The target is a DUF5348 domain-containing protein: MYEECQAEVRMQRMILKDGYYDETTYYCSVITYNPEEEDIYLLSGEAKLPVFSLDGIYECRIHTQEGEVSCVGVIEERYWNKLGNVIRVHVKNGFYKNLVN

The starting design is a 93-residue minibinder: NRLARVLRRFERRLDEFLERVQAREAAEGEGGEEDYDFPYRVRERVEVEEEGGRRRVRVRVEVELGPATEEEARELRRILEDFAEEVRRALRQ

Predicted structure:
């Protein structure tokens, strides 16, 4: 589900009060979504490793054929393989649609 | 926030280290098939719970390297040891 969709990942808020807010938007593609574990696997399109914040809650904005859907979660895993930089986001509270105009 | 600064410093230091590991692996990797899963894998989580003015913080970091040089292993150990000490200091004060 959502496989090969383009996605944008950015910090929505910090877990710790007065932590460091990262305004960077990371452009990724969706590898897969595991609904049983509520994990989404993203492939980073950038050569440089994304700078993650352990203190960050991230929004993933996914562009599907049926429109844009979003989720929020924490980045719990990252690794590099033949595909590139892989990021696992553990989804909180499911998916929602952004404002449609 | 002392803990937030400690986390940011650790994250930056770890990321810089992992970029060097990735760059070395890419330079040494050739055509042909290499079947190892990844040169590194990081699992991270920070949870903060506040209850009645009391703060509970849980930090978990697991770093796994694939084929790594002895120098890379030593550097990673130092990074993690420094992080643990800095967290202890931040939480004590």
């Amino acid at each position: 589900m959502y496989e090969e969709c383009q996605a944008e990942v950015r910090m929505q808020r910090m877990i710790l009060k007065d932590g460091y807010y990262d305004e960077t938007t990371y452009y990724c593609s969706v590898i897969t979504y595991n609904p049983e574990e509520e994990d989404i696997y993203l492939l980073s399109g950038e050569a440089k490793l994304p700078v993650f914040s352990l203190d960050g809650i991230y929004e993933c904005r996914i562009h599907t054929q049926e429109g844009e859907v979003s989720c929020v979660g924490v980045i719990e895993e990252r690794y590099w393989n033949k595909l590139g930089n892989v990021i696992r986001v553990h989804v909180k509270n499911g998916f929602y649609k952004n404002l449609v105009n | 926030n002392r803990l937030a600064r400690v986390l940011r410093r650790f994250e930056r230091r770890l990321d810089e280290f992992l970029e060097r590991v990735q760059a070395r692996e890419a330079a040494e990797g050739e055509g042909g098939e290499e079947d190892y899963d990844f040169p590194y894998r990081v699992r991270e989580r920070v949870e903060v719970e506040e209850e009645g003015g009391r703060r509970r913080v849980r930090v978990r970091v697991e770093v796994e390297l694939g084929p790594a040089t002895e120098e890379e292993a030593r550097e990673l150990r130092r990074i993690l040891e420094d992080f643990a000490e800095e967290v202890r200091r931040a939480l004590r004060q």

The site combines an exposed strand edge with neighbouring loops. The binder's first strand pairs with the target strand running from I75 to W80, which presents acidic E76 and E77 beside basic R78. The binder's first helix lies across target loops bearing L16, Y20, L49 and L54. All structures and binding outcomes described here are computed, and none is measured.

## Variant 1: E44Q

The swap E44Q, in the binder's first strand, ranks better than the start and becomes the running best. The glutamate lies against target L54, pairs its backbone with E76 and forms a salt bridge with R78. Glutamine keeps the L54 and E76 contacts, holds R78 by a hydrogen bond and adds a bond to the I75 backbone. An amide can donate as well as accept hydrogen bonds, which may suit this spot better than a carboxylate.

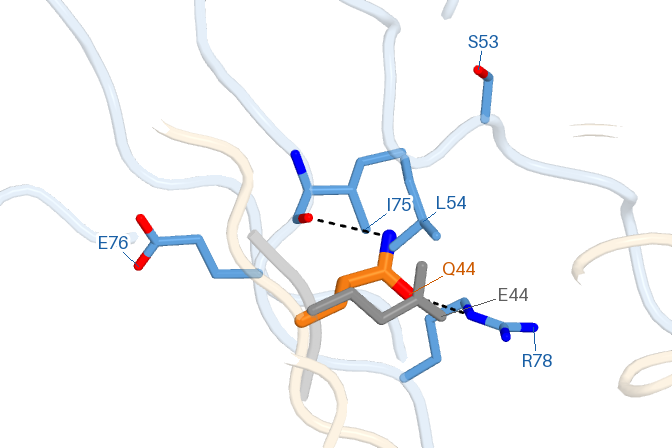
E44Q is shown near target L54, I75, E76 and R78, with the old side chain gray, the new one orange and target residues blue. Here and below, any dashes link polar atoms that lie close in one sampled model; a bond that most other predictions lack is treated as absent in the text.

## Variant 2: E33D/V57L

E33D/V57L ranks about level with the running best and is set aside. Binder loop position 33 has no lasting target contact with either acid. In the second strand, V57 touches target L16 and leucine does not, so that contact appears dispensable.

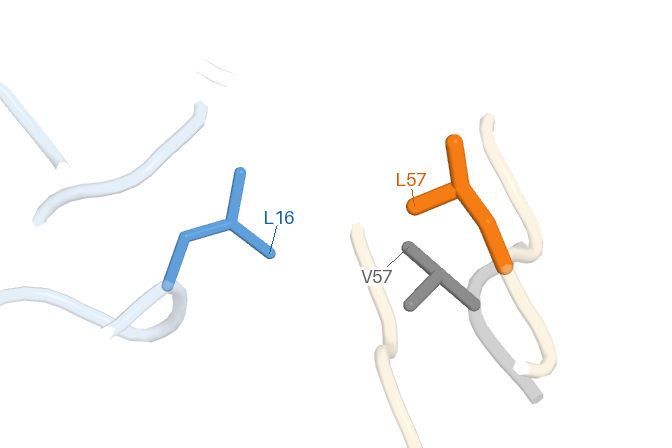
V57L is shown beside target L16.

## Variant 3: Q44F

With Q44F, the design scores below the running best. Phenylalanine preserves the backbone pairing with target E76 and rests against L54 and I75, but its ring cannot make glutamine's hydrogen bonds to I75 and R78. Binder V61 also loses touch with target L54. Nonpolar contact seems a poor substitute for the amide here.

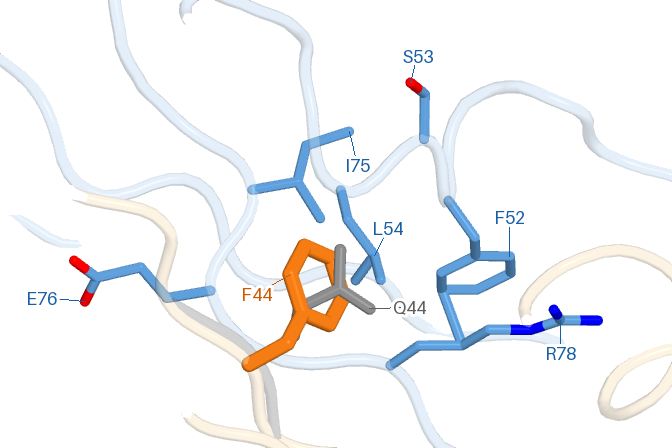
Q44F is shown among target L54, I75, E76 and R78.

## Variant 4: R8G

R8G leaves the ranking essentially unchanged and is not kept. Glycine removes the first-helix side chain that leans on target Y20, while binder E11 gains a hydrogen bond to target S53. The Y20 contact may be worth little, or its loss may be offset.

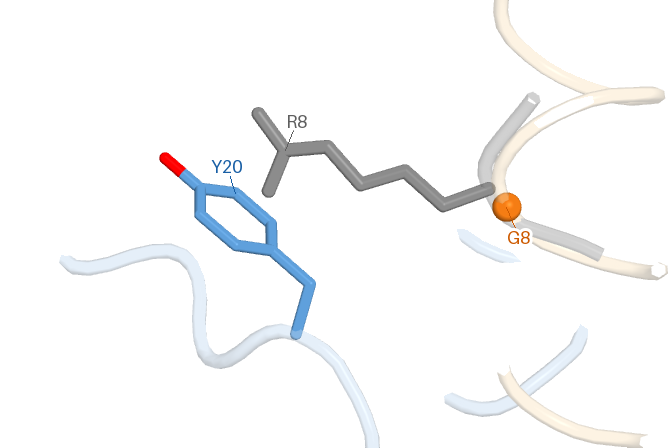
R8G is shown next to target Y20.

## Variant 5: E19N/Q44R

The pair E19N/Q44R is less likely to bind, by the model, than the running best. In the first helix, N19 trades contact against target L49 for a hydrogen bond to its backbone. R44 bonds to the backbones of target F52, S53 and I75, but brings a positive charge close to R78. Repulsion may outweigh the added bonds, although neither swap is tested alone.

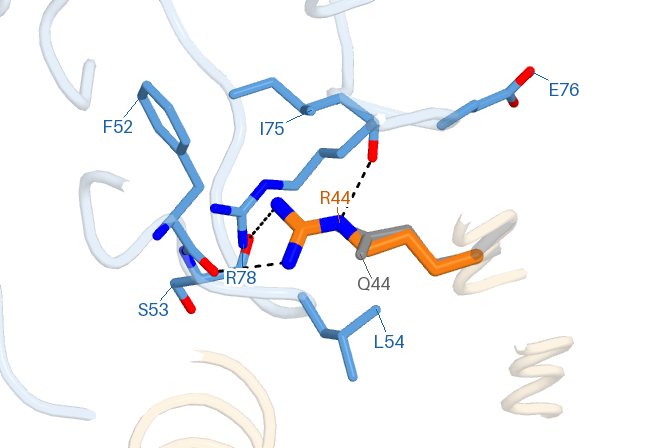
Q44R is shown with target F52, S53, I75 and R78.

## Variant 6: D15N/Q22R

D15N/Q22R scores above the running best, and both first-helix swaps are carried forward. D15 forms a salt bridge with target R78, whereas asparagine hydrogen-bonds to both R78 and the L49 backbone and touches V51. Position 22 lies against target W80 before and after. Binder E19 also gains a bond to the target L49 backbone. Closer engagement of this loop is a plausible cause, but the credit belongs to the pair.

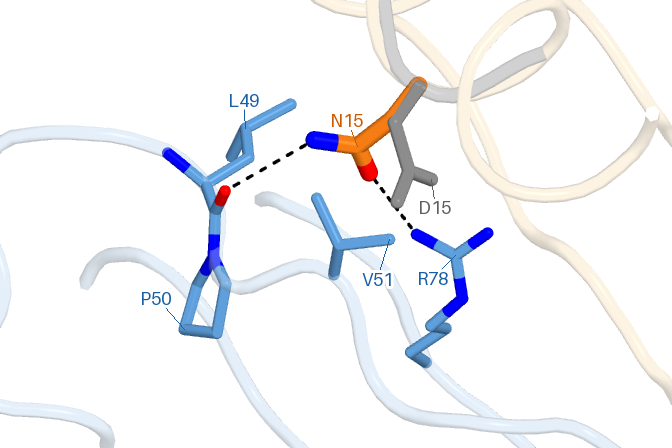
D15N is shown near target L49, V51 and R78.

## Variant 7: N15E/L18M/V42F/Q44F

N15E/L18M/V42F/Q44F ranks far worse than the running best. The model cannot place this binder reliably, so there are no new contacts to interpret. The swaps remove the hydrogen-bonding amides at binder positions 15 and 44, and all four sit near target R78, where crowding is one possible explanation.

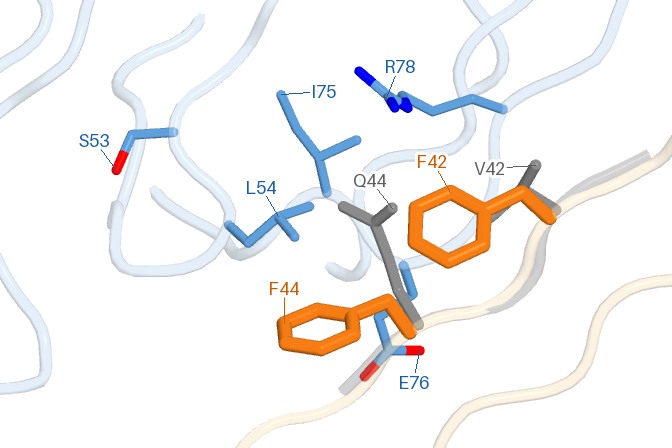
Q44F and V42F are shown with target L54, E76 and R78.

## Variant 8: L7F/R12Q/V42F/Q44F

The combination L7F/R12Q/V42F/Q44F scores below the running best. F7 settles against target L16, Q12 gives up a faint contact with target V51, and both new strand rings reach target L54. The backbone pairing survives, but the side-chain hydrogen bonds of Q44 disappear, as do the bonds from binder N15 and E19 to target L49. The result agrees with Q44F alone and says little about its companions.

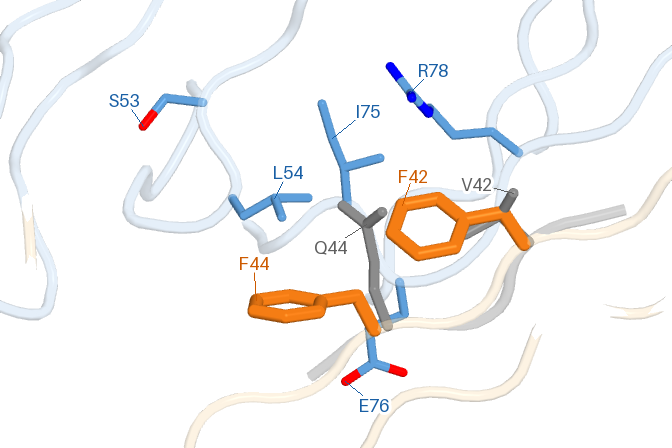
V42F and Q44F are shown beside target L54, I75 and R78.

## Variant 9: V42R/Q44F/V48E/G66E

By the model, V42R/Q44F/V48E/G66E is far less likely to bind than the running best. R42 puts a positive charge beside target R78, and F44 again lacks the amide's bonds. V48 sits against target I15, which glutamate only grazes, while loop position 66 stays out of contact. Repulsion and poorer nonpolar packing probably compound the cost of Q44F.

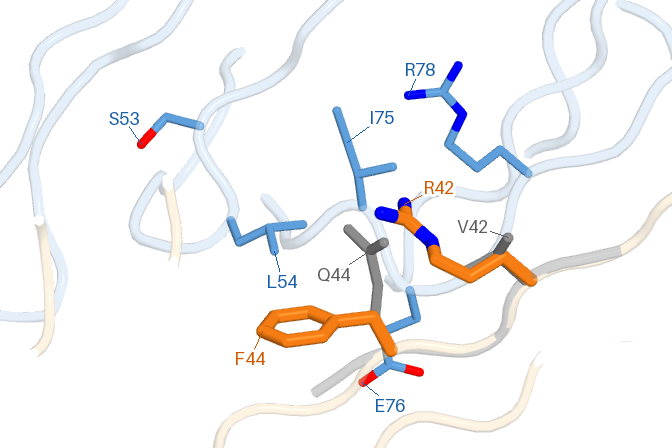
V42R and Q44F are shown near target L54, E76 and R78.

## Variant 10: E11Y/D35S/R43H/Q44Y

E11Y/D35S/R43H/Q44Y scores far below the running best. In the first helix, E11 hydrogen-bonds to the backbone of target L54. Tyrosine bonds instead to target F52 and R78, and binder N15 loses its hold on target L49 and V51. H43 gives up a salt bridge with target E77, Y44 loses glutamine's side-chain bonds, and loop residue S35 drops a marginal contact. Several polar anchors change together, so the blame cannot be divided.

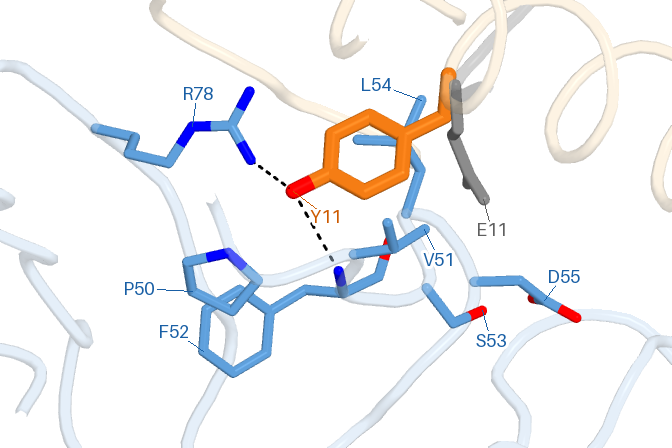
E11Y is shown among target V51, F52, L54 and R78.

## Variant 11: P39L

P39L ranks better and joins the running best. Both residues, at the beginning of the binder's first strand, lie against target W80, but leucine also makes a backbone hydrogen bond with it. Proline has no backbone NH, so replacing it plausibly extends the pairing between the strands. Elsewhere, binder R22 and Y40 gain hydrogen bonds to target A47 and N85 respectively, while Q44 loses its bond to target R78.

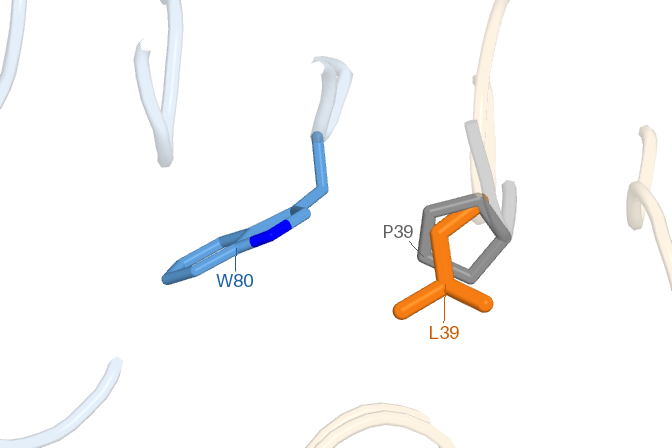
P39L is shown against target W80.

## Variant 12: N1I

N1I makes no appreciable difference to the ranking, and the running best stands. The binder's terminal asparagine only brushes target L16 and D18, and isoleucine finds no steady partner. A nonpolar side chain presumably adds little where it is not buried.

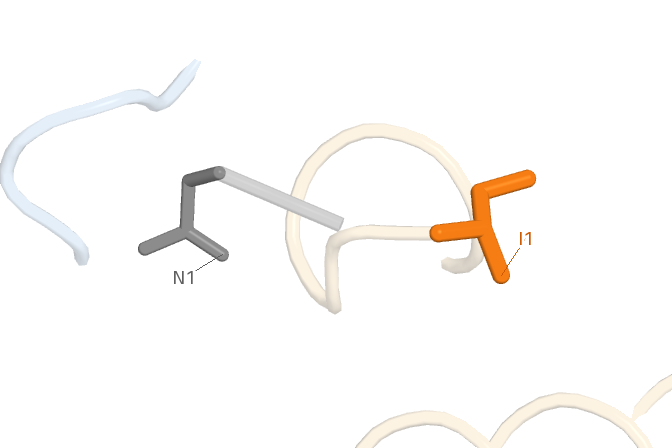
N1I is shown with the old binder laid onto the new pose and no target residue close enough to draw.

## Variant 13: R8Q

R8Q scores about the same as the running best and is not adopted. Glutamine leans on target Y20 as arginine does. Together with R8G, this suggests that binder position 8 needs neither a positive charge nor a long side chain.

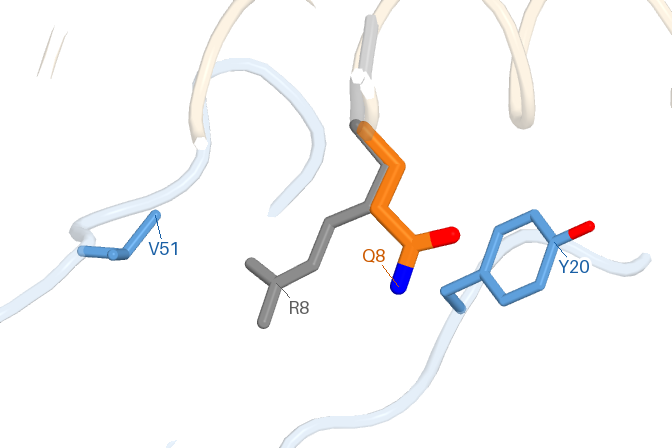
R8Q is shown with target Y20 and V51.

## Variant 14: L7F/R12Q/N15D/V42I

L7F/R12Q/N15D/V42I is about as likely to bind, by the model, as the running best, which stays. F7 makes fuller contact with target L16, L54 and D55 than leucine does. D15 restores the salt bridge with target R78, but positions 15 and 19 lose their bonds to the target L49 backbone. I42 behaves like valine, and Q12 makes no steady contact. Gains and losses may cancel.

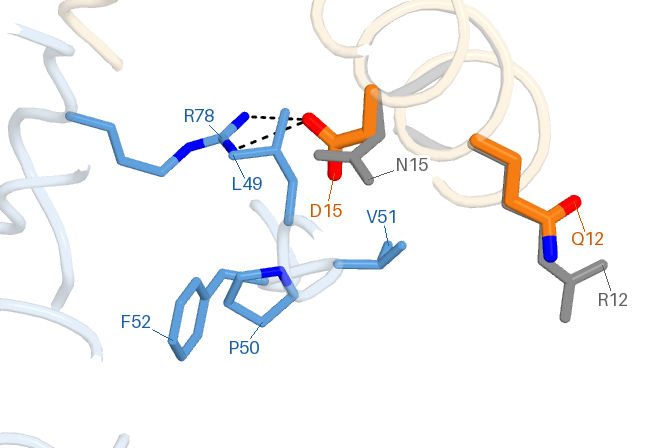
N15D and R12Q are shown near target L49, V51 and R78.

## Variant 15: R41L

The ranking holds roughly steady with R41L, so arginine is retained. Leucine keeps this strand position against target Y79 but forfeits the salt bridge with E77, while binder Q44 regains its bond to target R78. This salt bridge appears not to be essential.

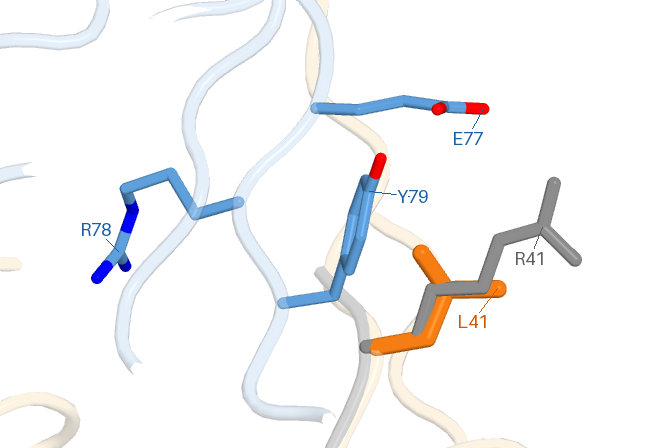
R41L is shown beside target E77, R78 and Y79.

## Variant 16: F38H

F38H ranks alongside the running best and is not carried forward. Either ring, in the loop before the binder's first strand, rests on target Y79. The contact seems to tolerate a smaller, more polar ring.

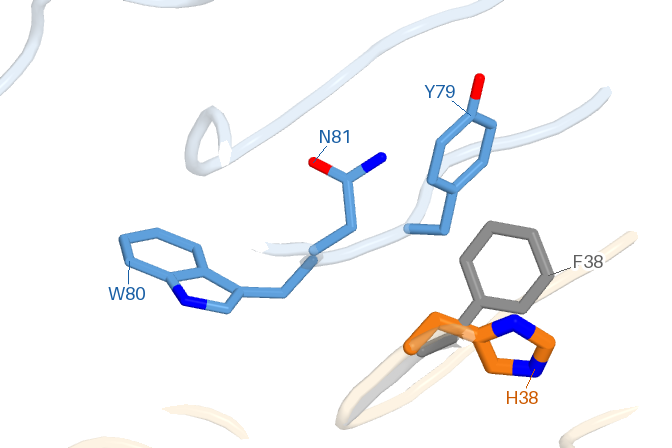
F38H is shown with target Y79, W80 and N81.

## Variant 17: L7F/E11D/G31A/F38Y

L7F/E11D/G31A/F38Y is more likely to bind, by the model, and becomes the running best. F7 fits against target L16, L54 and D55, which leucine only skims, and F83 in the binder's second helix now reaches target L54. The shorter D11 keeps the hydrogen bonds to target S53 and the L54 backbone. Y38 stays on target Y79, loop residue A31 makes no steady contact, and binder N15 loses its bond to target R78.

Better burial of target L54 may explain the gain. However, L7F also appears in variants that do not improve, so it cannot take the credit alone.

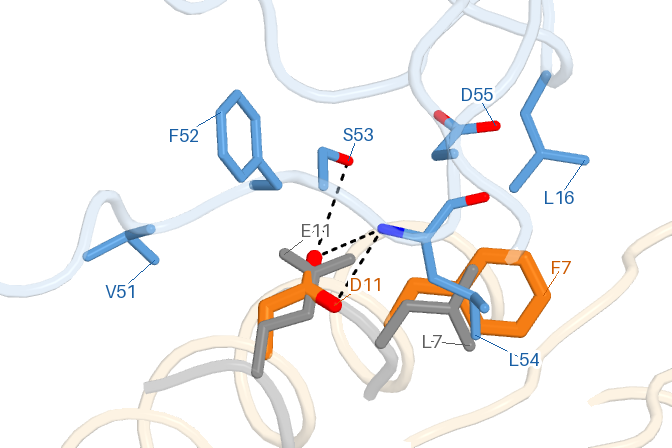
E11D and L7F are shown among target L16, S53, L54 and D55.

## Variant 18: V42P

With V42P, the design ranks far worse than the running best. Proline still has a backbone hydrogen bond with target R78 and lies against it, while binder D11 loses its bond to target S53. These changes hardly explain so large a drop. Proline's missing NH and constrained backbone may disturb the paired strand.

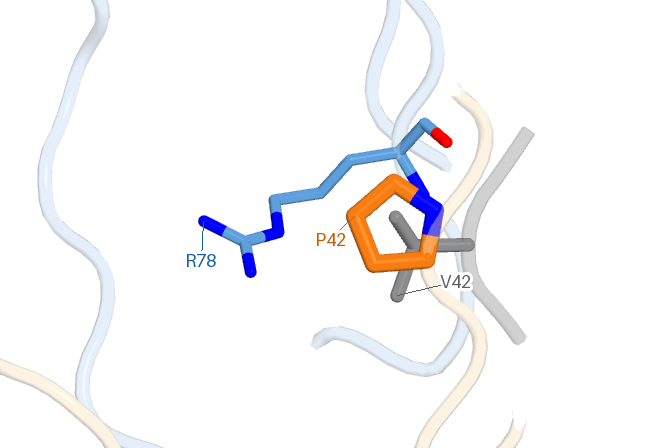
V42P is shown next to target R78.

## The best design and what the target favors

The best design overall is variant 17, which carries L7F/E11D/D15N/Q22R/G31A/F38Y/P39L/E44Q. It ranks far better than the start, and its interface is predicted with confidence.

Its sequence is: NRLARVFRRFDRRLNEFLERVRAREAAEGEAGEEDYDYLYRVRQRVEVEEEGGRRRVRVRVEVELGPATEEEARELRRILEDFAEEVRRALRQ

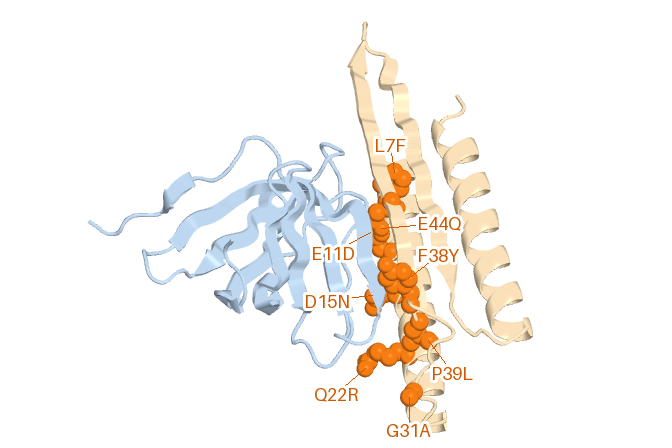
The final complex is shown with the target pale blue, the binder pale orange and side chains that differ from the start as orange spheres.

The predictions favor a binder strand that pairs with target E76, R78 and W80 through positions 39, 40, 42 and 44. Leucine does better than proline at 39, and valine far better than proline at 42. At 44, glutamine is the best residue tried, probably because it bonds to the target I75 backbone without repelling R78.

Along the helix, the predictions favor compact polar side chains that meet the target's loop backbone: an acid at 11 for target S53 and L54 and, less certainly, asparagine at 15 for target L49. Nonpolar binder residues F7, F10, V46, V48, V61 and F83 cover the patch formed by target I15, L16 and L54, while R22, Y38, L39 and Y40 gather around target Y79 and W80. Binder positions 1, 8 and 41 tolerate the swaps tried.

The features to avoid, by the model, are proline in the paired strand and an aromatic ring at 44. Variants with several swaps also argue, less directly, against arginine at 42 or 44 beside target R78, a bulky ring at 11 and a charge at 48.